User: What is the target, and where does the antibody sit on it?

Advisor: It is a DUF982 domain-containing protein from an unclassified Rhizobium, possibly just one domain. The modelled site combines helices, strands and loops, mixing charged side chains with hydrophobic ones.

User: Here is the target: MTWAWWTKPVTVEATRPGRRVMIISLARAEEYMSYEWPKAKNGAAFEAAELALQDARSGKLNPEQARDAFVAALEEAGIQMF

And the starting Fv: VH: QVQLQHSGGGLEQPGGSLRISCAASGFDSEYSASSWVRQAPGKGLQWVSTIGGFFETIHYADSVRGRFTVSRDTSKNMVYLQMNSLRVEDTALYYCVKKEGSDSFWGQGTLVTVSS VL: DIQMTQSPATLSVSPGETVTLSCRASQSINHRLAWYRHKAGQAPMILVSGASSRASGAPARFSGSGYGTEFTLTITSLQSEDFAVYYCLQSDIFPRTFGQGTKVEVK

Co-folded model of the target and the binder:
């Protein structure tokens, strides 16, 4: 199950120049963390978010709780949200 | 049902060019990350290139950077690898790989042979 | 680049045995490791992702563990289809790198 949606999207700047993208689902957040993350992948909040997204995809966690963990990882890394 | 169908491949001389491709079907998302992985005769698996799914960021192994170009056509669910300036060491079975969640799906591979 | 070193290179065992394969990373990759089984003439099959999460199509006899630089794959009660080459793959940074493989062969 890769399509679970968040009621409030998280908007970040894409690694391609000057574009903002809406991260509205577990799948997009997982891809952003795996392939697009612009910082080191070694923070405690980053790891908590990886696990939360995995748990939400498998139904062990509420998708909105995974969104909160993802936001915390963005804050830890200093990634601007819009 | 997930399927990855290879096409292209074959024999080429050093310095030549080939394009290989991979057609995808049965995925939940049109935007999944795609990779090329190769295996030379008698050798292990070697990662070649990745194109991100939704965000499309591209990465190459050093041994192919500047010579190979990965691309895709999402309207046709196709992933391509354009191989220029081919070398004998590029001889390998080339797999396309698509990631969906924590699973990865592999095609059957296509053989590229580079020899004089 | 992160070098992945697998051991042993070859393991000769009988069906029904339990085996443990090892994979070492040249620097910490936290849990960002996958295990693959590659049978001759077939595409590789993912068994484990995230060091310990069994892939949806992988039989229950496969389990992974590890964190940081040291990882293991355990196969309980080996079946005939398990005589193959096994690869670990790190997904922490680009370039992605495989270990050199462990061949599991019938004794």
């Amino acid at each position: 199950m890769t399509w679970a949606w968040w009621t409030k999207p998280v908007t970040v700047e894409a690694t391609r120049p000057g574009r903002r993208v809406m991260i509205i689902s577990l799948a997009r957040a997982e891809e952003y963390m795996s392939y697009e993350w612009p910082k080191a992948k070694n923070g405690a909040a980053f790891e908590a978010a990886e696990l939360a997204l995995q748990d939400a995809r498998s139904g062990k966690l509420n998708p909105e709780q995974a969104r909160d963990a993802f936001v915390a990882a963005l804050e830890e890394a200093g990634i601007q949200m819009f | 049902q997930v399927q990855l169908q290879h096409s292209g491949g074959g024999l080429e001389q050093p310095g030549g060019s080939l394009r290989i491709s991979c057609a995808a079907s049965g995925f939940d998302s049109e935007y999944s990350a795609s990779s090329w992985v190769r295996q030379a005769p008698g050798k292990g698996l070697q990662w070649v290139s990745t194109i991100g799914g939704f965000f499309e960021t591209i990465h190459y192994a050093d041994s192919v950077r500047g010579r190979f170009t990965v691309s895709r056509d999402t309207s046709k669910n196709m992933v391509y690898l354009q191989m220029n300036s081919l070398r004998v060491e590029d001889t390998a079975l080339y797999y396309c790989v698509k990631k969906e969640g924590s699973d990865s799906f592999w095609g059957q591979g296509t053989l590229v042979t580079v020899s004089s | 680049d992160i070098q992945m070193t697998q051991s042993p290179a070859t393991l000769s065992v009988s069906p029904g045995e339990t085996v443990t394969l090892s994979c070492r990373a040249s620097q910490s990759i936290n849990h960002r490791l996958a295990w693959y089984r590659h049978k001759a003439g077939q595409a590789p099959m993912i068994l484990v992702s995230g060091a310990s999460s069994r892939a949806s199509g992988a039989p229950a006899r496969f389990s992974g563990s590890g964190y940081g630089t040291e990882f293991t794959l355990t196969i309980t009660s080996l079946q005939s289809e398990d005589f193959a080459v096994y690869y670990c793959l790190q997904s922490d940074i680009f370039p992605r790198t495989f270990g050199q493989g462990t061949k599991v062969e019938v004794k």

Advisor: All structures and binding changes here are computed, not measured. Numbering is sequential along each chain, and residues without a VH or VL label are the target's.

User: The first candidate is VH S29F+E56D with VL D92N. VH Ser29 and Glu56 have no steady contacts, and VL Asp92 grazes Lys41. Is it predicted to out-bind the start?

Advisor: Yes, and it becomes the incumbent. VH Phe29 has no steady partner, VH Asp56 brushes Glu36 and VL Asn92 still grazes Lys41. Elsewhere, VH Tyr31 gains contact with Arg28. The effect may be indirect, and no single mutation can take credit.

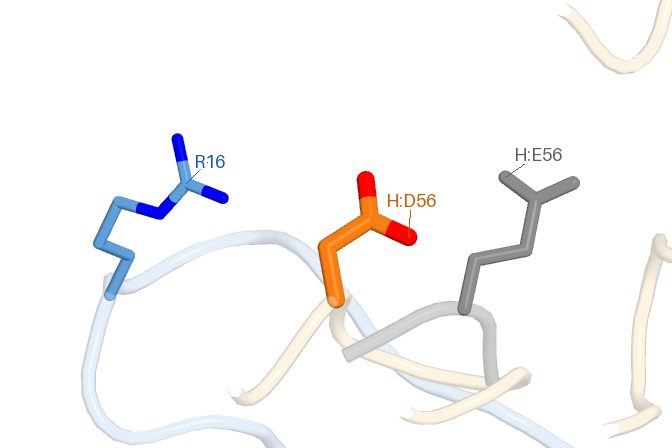
VH E56D near Arg16, with the old side chain gray, the new one orange and the target blue. Throughout, dashed lines are the polar contacts of just the one model drawn; the text follows the consensus of the predictions, so the two can differ.

User: VL Arg32 lies against Lys41 and Phe46 and salt-bridges Glu50. Does VL R32H compromise predicted recognition?

Advisor: No, predicted recognition improves, so the mutation stays. The pose shifts, and histidine keeps the packing while hydrogen-bonding Glu50. A compact polar ring may fit better, without putting a full positive charge beside Lys41.

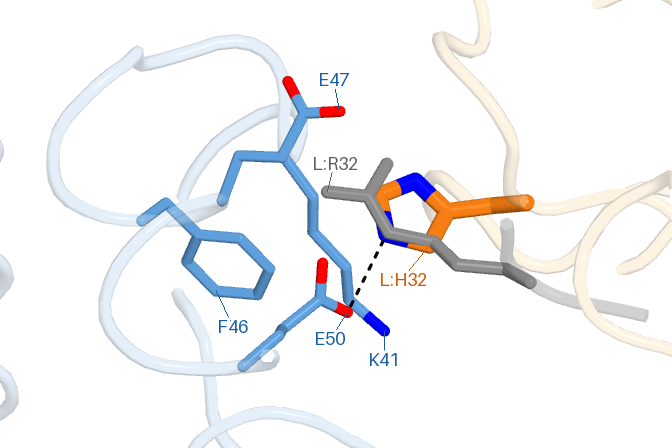
VL R32H with Lys41, Phe46 and Glu50.

User: Suppose VH F54E and VL N30Y+S91E are added. VH Phe54 contacts Arg28 and Glu31, VL Asn30 bonds to Asn42 and Glu47, and VL Ser91's backbone bonds to Lys41. Is this a poorer predicted binder?

Advisor: No, a better one, and the new incumbent. VH Glu54 salt-bridges Arg28, packs against Val21 and bonds to Arg19 through its backbone. VL Tyr30 rests on Asn42, and VL Glu91 keeps the backbone bond. Acids plausibly suit these basic patches, though the mutations' contributions are inseparable.

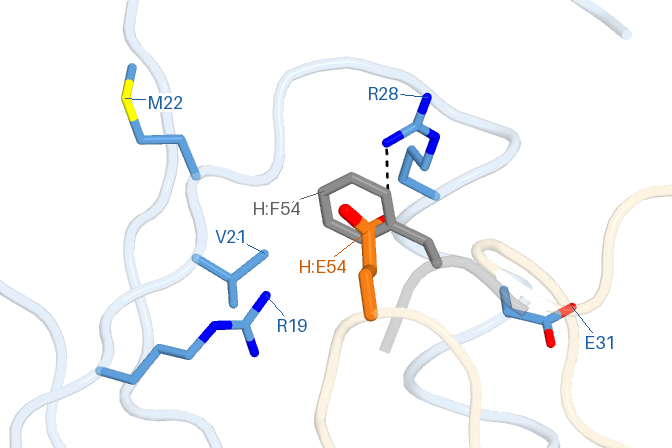
VH F54E with Arg19, Val21 and Arg28.

User: VH Gly53's backbone hydrogen-bonds Glu36. Is VH G53D expected to raise or lower binding?

Advisor: Lower it sharply, most likely. No reliable pose emerges. Aspartate may crowd the loop or repel Glu31 and Glu36.

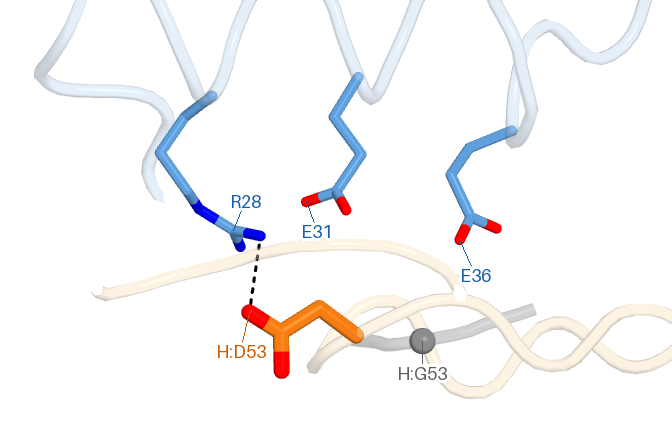
VH G53D with Arg28, Glu31 and Glu36.

User: VH Phe55 nestles among Val12, Val21, Ile23, Tyr32 and Glu36, VL Tyr30 touches Asn42, and VL Ile93 touches Ala40. Does VH F55M with VL Y30L+I93V help or hurt the modelled interaction?

Advisor: It hurts badly, leaving the placement uncertain. Losing the ring from that largely hydrophobic pocket is a plausible cause, but the VL mutations could contribute.

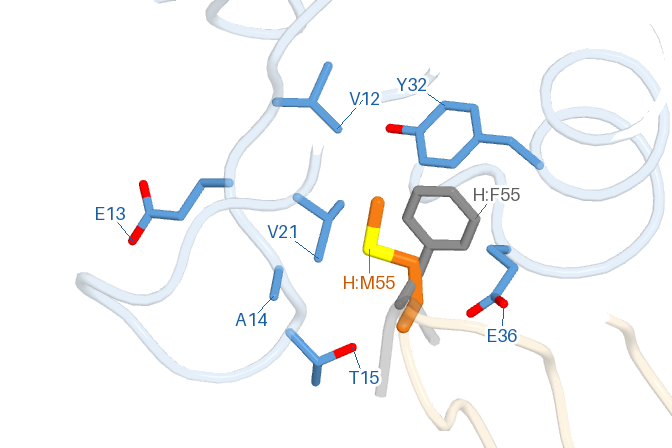
VH F55M with Val12, Val21, Tyr32 and Glu36.

User: VH Ala33 touches Tyr35, and its backbone bonds to Glu31. With VH A33I, is the prediction gain, loss or no real change?

Advisor: A large loss. Isoleucine touches both residues but lacks that bond, and VH Phe55 loses Val12 and a backbone bond to Thr15. The extra bulk probably displaces the neighbouring loop.

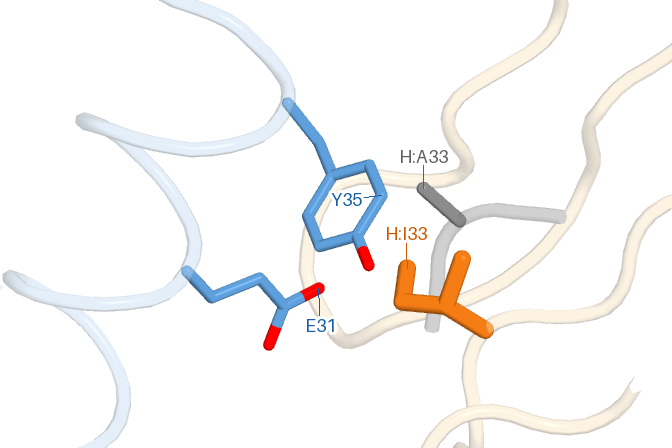
VH A33I with Glu31 and Tyr35.

User: VH Glu100 only skims Tyr35. Can VH E100V out-bind the incumbent in the predictions?

Advisor: No, it falls far short. Valine makes no steady contact, and VL His31 and His32 lose bonds to Glu47 and Glu50, respectively. The glutamate may support the binding arrangement indirectly.

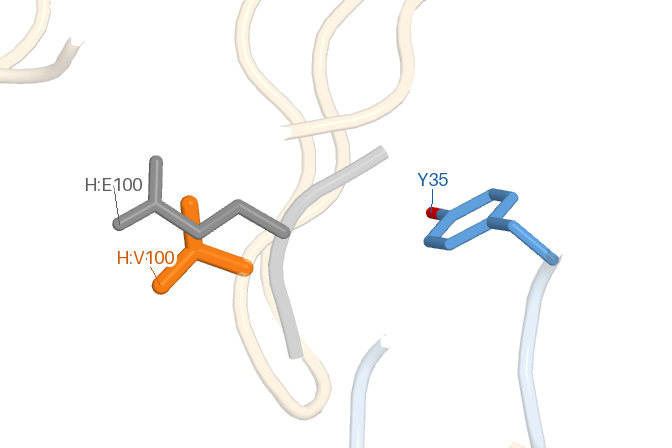
VH E100V beside Tyr35.

User: VH Ala33 contacts Glu31 and Tyr35, VH Phe55 fills its pocket, and VH Asp56 salt-bridges Arg19. Does VH A33S+F55L+D56Q compromise predicted recognition?

Advisor: Yes, severely. VH Ser33 hydrogen-bonds Tyr35, but VH Leu55 misses Val12 and Thr15, and VH Gln56 forms no salt bridge. Poorer pocket filling and the lost charge may both matter.

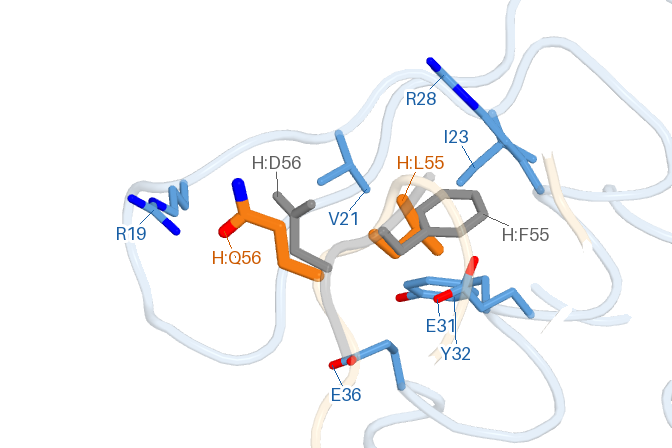
VH F55L+D56Q with Arg19, Val21 and Tyr32, the old binder laid onto the new pose.

User: VL His32 packs against Lys41 and Phe46 and bonds to Glu50. Suppose it becomes tryptophan, VL H32W. Is that a poorer predicted binder?

Advisor: Yes, much poorer. Tryptophan packs there too and bonds to Lys41's backbone, but the Glu50 bond disappears, as does VL His31's bond to Glu47. The larger ring probably upsets this polar network.

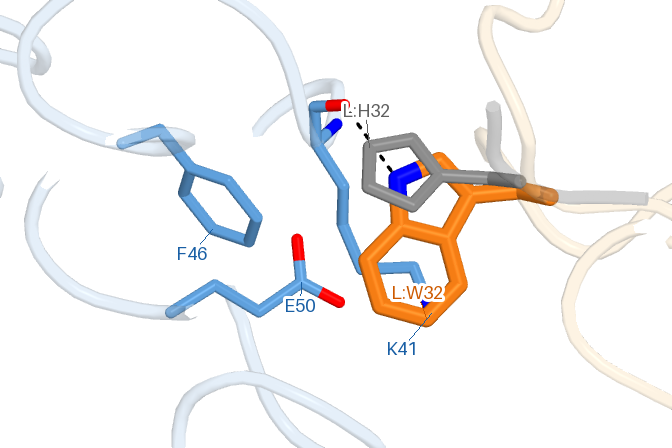
VL H32W with Lys41, Phe46 and Glu50.

User: VH Gly52 grazes Glu36, VH Gly53 bonds to it, and VL Ile93 touches Ala40. Should VH G52Y+G53R with VL I93N raise or lower predicted binding?

Advisor: Lower it greatly, with no dependable pose. Candidates with either charge at VH 53 fare badly, suggesting limited room, although the other mutations cloud this case.

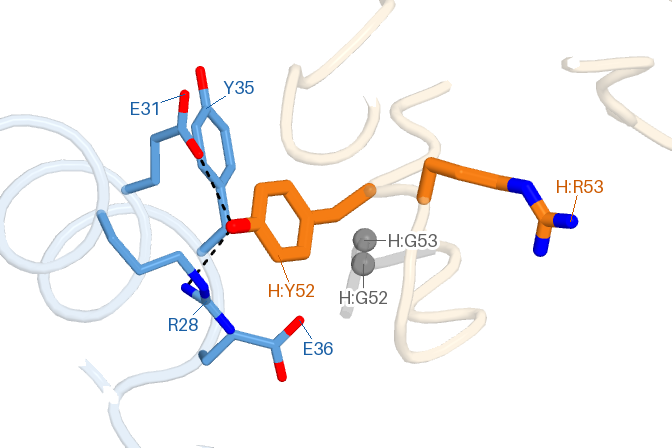
VH G52Y+G53R with Glu31, Tyr35 and Glu36.

User: VH Asp56 pairs with Arg19, VH Gly101 skims Tyr35, and VL Arg96 bonds to Ser34's backbone near Lys41. Does VH D56R+G101I with VL R96K help or hurt predicted binding?

Advisor: It hurts, and the pose moves. VH Ile101 reaches Glu30, Glu50 and Leu53, and VL Lys96 bonds to Tyr35, but VH Arg56 merely brushes Glu31. Losing the Arg19 pairing may outweigh the additions.

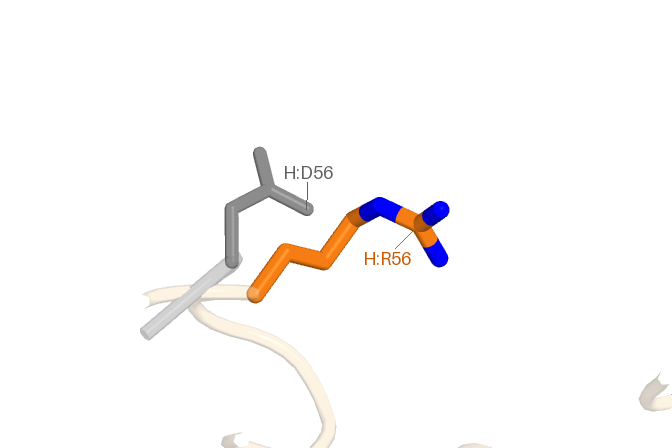
VH D56R, the old binder laid onto the new pose, with no target residue close enough to draw.

User: VH Phe55 occupies the pocket, VL His31 bonds to Glu47 and Glu50, and VL Asn92 bonds to Lys41 and Asn42. Say we introduce VH F55N with VL H31K+N92W. Predicted gain, loss or no real change?

Advisor: A heavy loss, with no trustworthy pose. Small, polar asparagine seems ill suited to the pocket, but all three mutations disturb established contacts.

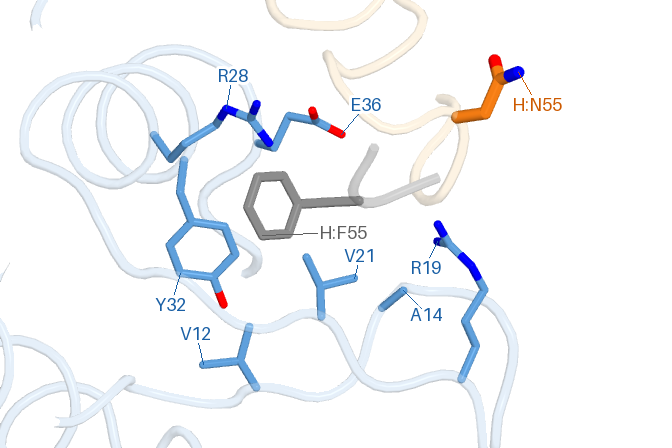
VH F55N with Val12, Val21 and Tyr32, the variant laid onto the earlier pose.

User: VH Asp56 contacts Ala14 and Arg19, VH Thr57 hydrogen-bonds Glu36, and VL Ile93 touches Ala40. Is VH D56E+T57I with VL I93F predicted to out-bind the incumbent?

Advisor: No, it trails far behind. VH Glu56 salt-bridges both Arg16 and Arg19, and VL Phe93 keeps Ala40. VH Ile57 lacks the hydroxyl that bonds to Glu36, but the contacts hardly explain so large a drop.

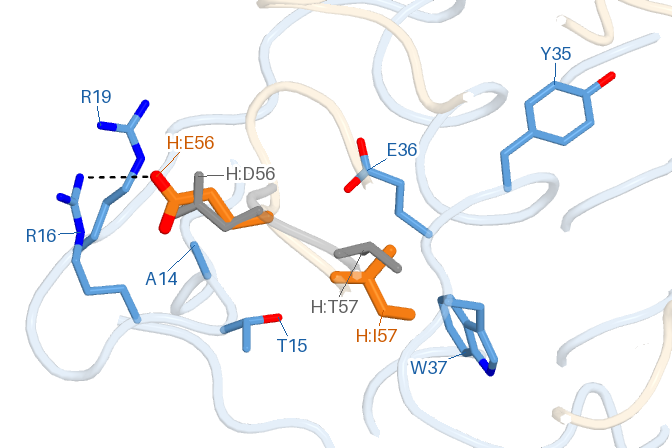
VH D56E+T57I with Arg16, Arg19 and Glu36.

User: VL Glu91 bonds to Lys41 through its backbone. Does VL E91Q compromise modelled recognition?

Advisor: Yes, greatly. Glutamine keeps that bond, while VL His31's bond to Glu47 and some VH contacts vanish. Since the two side chains are similar in size, negative charge near Lys41 probably matters, even without a salt bridge.

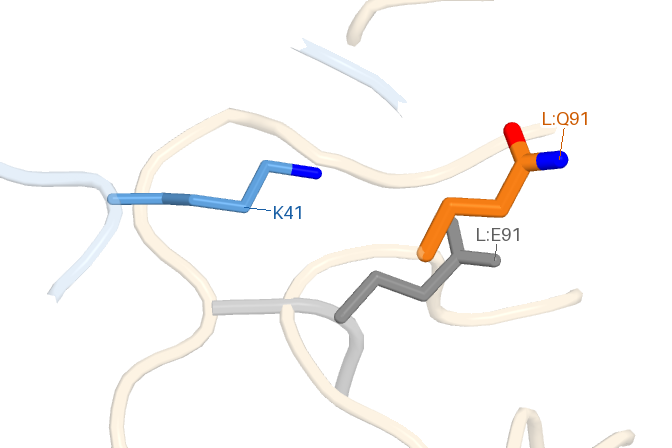
VL E91Q beside Lys41.

User: VH Ser32 grazes Glu31, VH Gly52 grazes Glu36, and VH Phe55 sits in the pocket. Suppose VH S32F+G52H+F55W is present. Is predicted binding poorer?

Advisor: Yes, far poorer. VH Phe32 reaches Met1, Ala27 and Arg28, and VH His52 meets Tyr35, but VH Trp55 misses Val12 and Ile23. The combined bulk may keep the loop from seating.

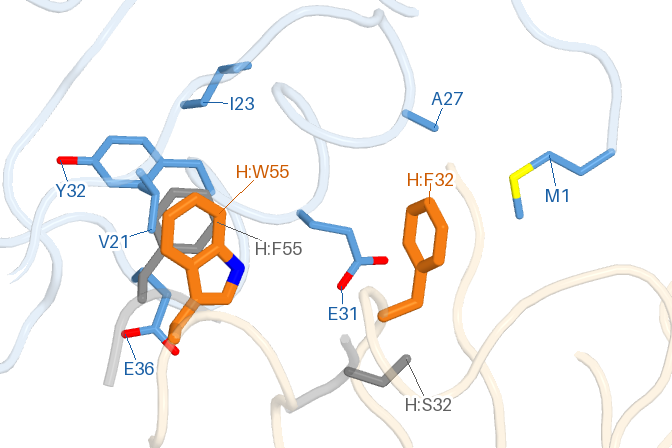
VH F55W+S32F with Met1, Val21, Ile23 and Glu31.

User: VH Thr57 holds Glu36 through both backbone and side chain. Is VH T57H expected to raise or lower binding?

Advisor: Lower it steeply, most likely, as no convincing pose appears. Histidine probably cannot reproduce the short hydroxyl's bonding geometry.

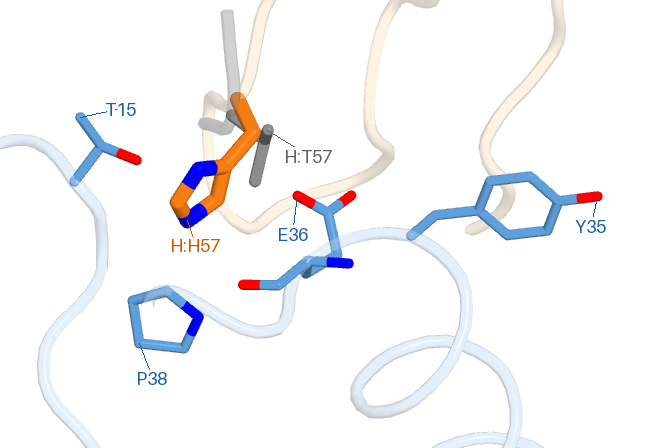
VH T57H with Thr15, Tyr35 and Glu36.

User: VH Ser32 skims Glu31, VH Asp56 pairs with Arg19, and VL Asn92 bonds to Lys41 and Asn42. Does VH S32Y+D56S with VL N92D help or hurt in the predictions?

Advisor: It hurts considerably. VH Tyr32 gains Trp3 and Arg28, but VH Ser56 trades the salt bridge for a hydrogen bond to Arg16, and VL Asp92 only grazes Lys41. Either loss could be responsible.

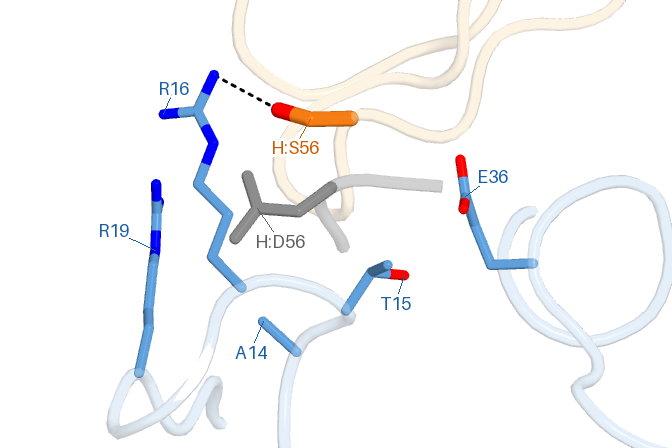
VH D56S with Ala14, Arg16 and Arg19.

User: VH Phe55 contacts Val12, Thr15, Val21, Ile23, Tyr32 and Glu36. With VH F55I alone, is the prediction gain, loss or no real change?

Advisor: A large loss. Isoleucine retains only Glu36, and the neighbouring VH residues lose contacts too. Hydrophobicity alone seems insufficient, and the pocket probably needs phenylalanine's flat shape and reach.

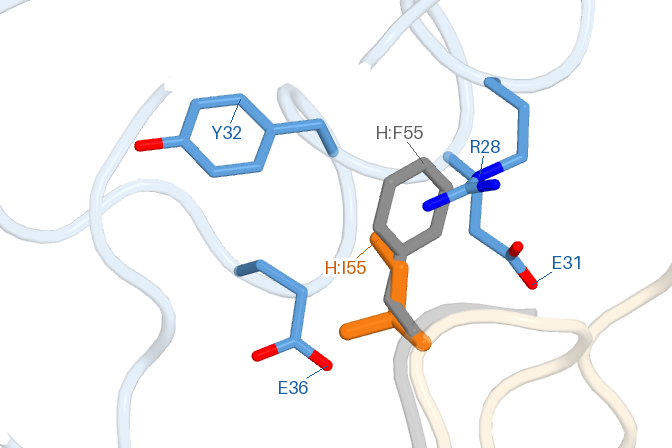
VH F55I with Tyr32 and Glu36, the old binder laid onto the new pose.

User: Which design is best overall, and what does this target want?

Advisor: The third candidate, carrying VH S29F+F54E+E56D and VL N30Y+R32H+S91E+D92N. It has a confidently modelled interface and is predicted to bind far better than the start: VH: QVQLQHSGGGLEQPGGSLRISCAASGFDFEYSASSWVRQAPGKGLQWVSTIGGEFDTIHYADSVRGRFTVSRDTSKNMVYLQMNSLRVEDTALYYCVKKEGSDSFWGQGTLVTVSS VL: DIQMTQSPATLSVSPGETVTLSCRASQSIYHHLAWYRHKAGQAPMILVSGASSRASGAPARFSGSGYGTEFTLTITSLQSEDFAVYYCLQENIFPRTFGQGTKVEVK

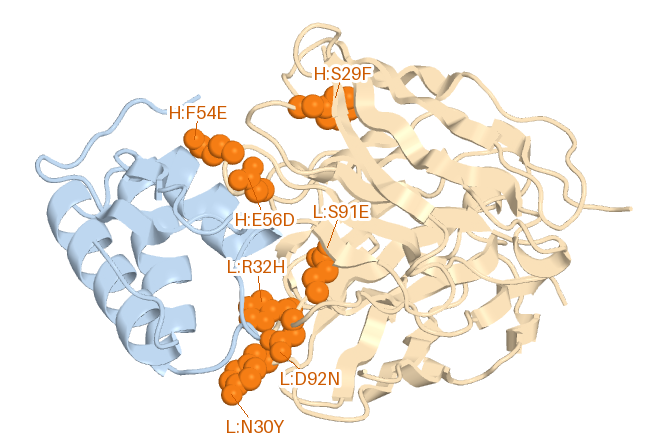
The final complex, target pale blue and binder pale orange, with side chains that differ from the start as orange spheres.

The predictions favor phenylalanine at VH 55 in the pocket around Val12, Val21, Ile23 and Tyr32. They favor glycine at VH 53 and threonine at VH 57 against Glu36, and a small alanine at VH 33 beside Tyr35. Acids at VH 54 and 56 complement Arg28 and Arg19, although neither mutation is tested alone.

In VL, they favor histidine at 32 against Phe46 and Glu50, and glutamate at 91 near Lys41, with VL His31 and Asn92 supplying further hydrogen bonds.

They argue against crowding the VH 52–57 loop, enlarging VH Ala33 or VL His32, and removing the acid at VL 91 or VH 100, however little those side chains appear to touch.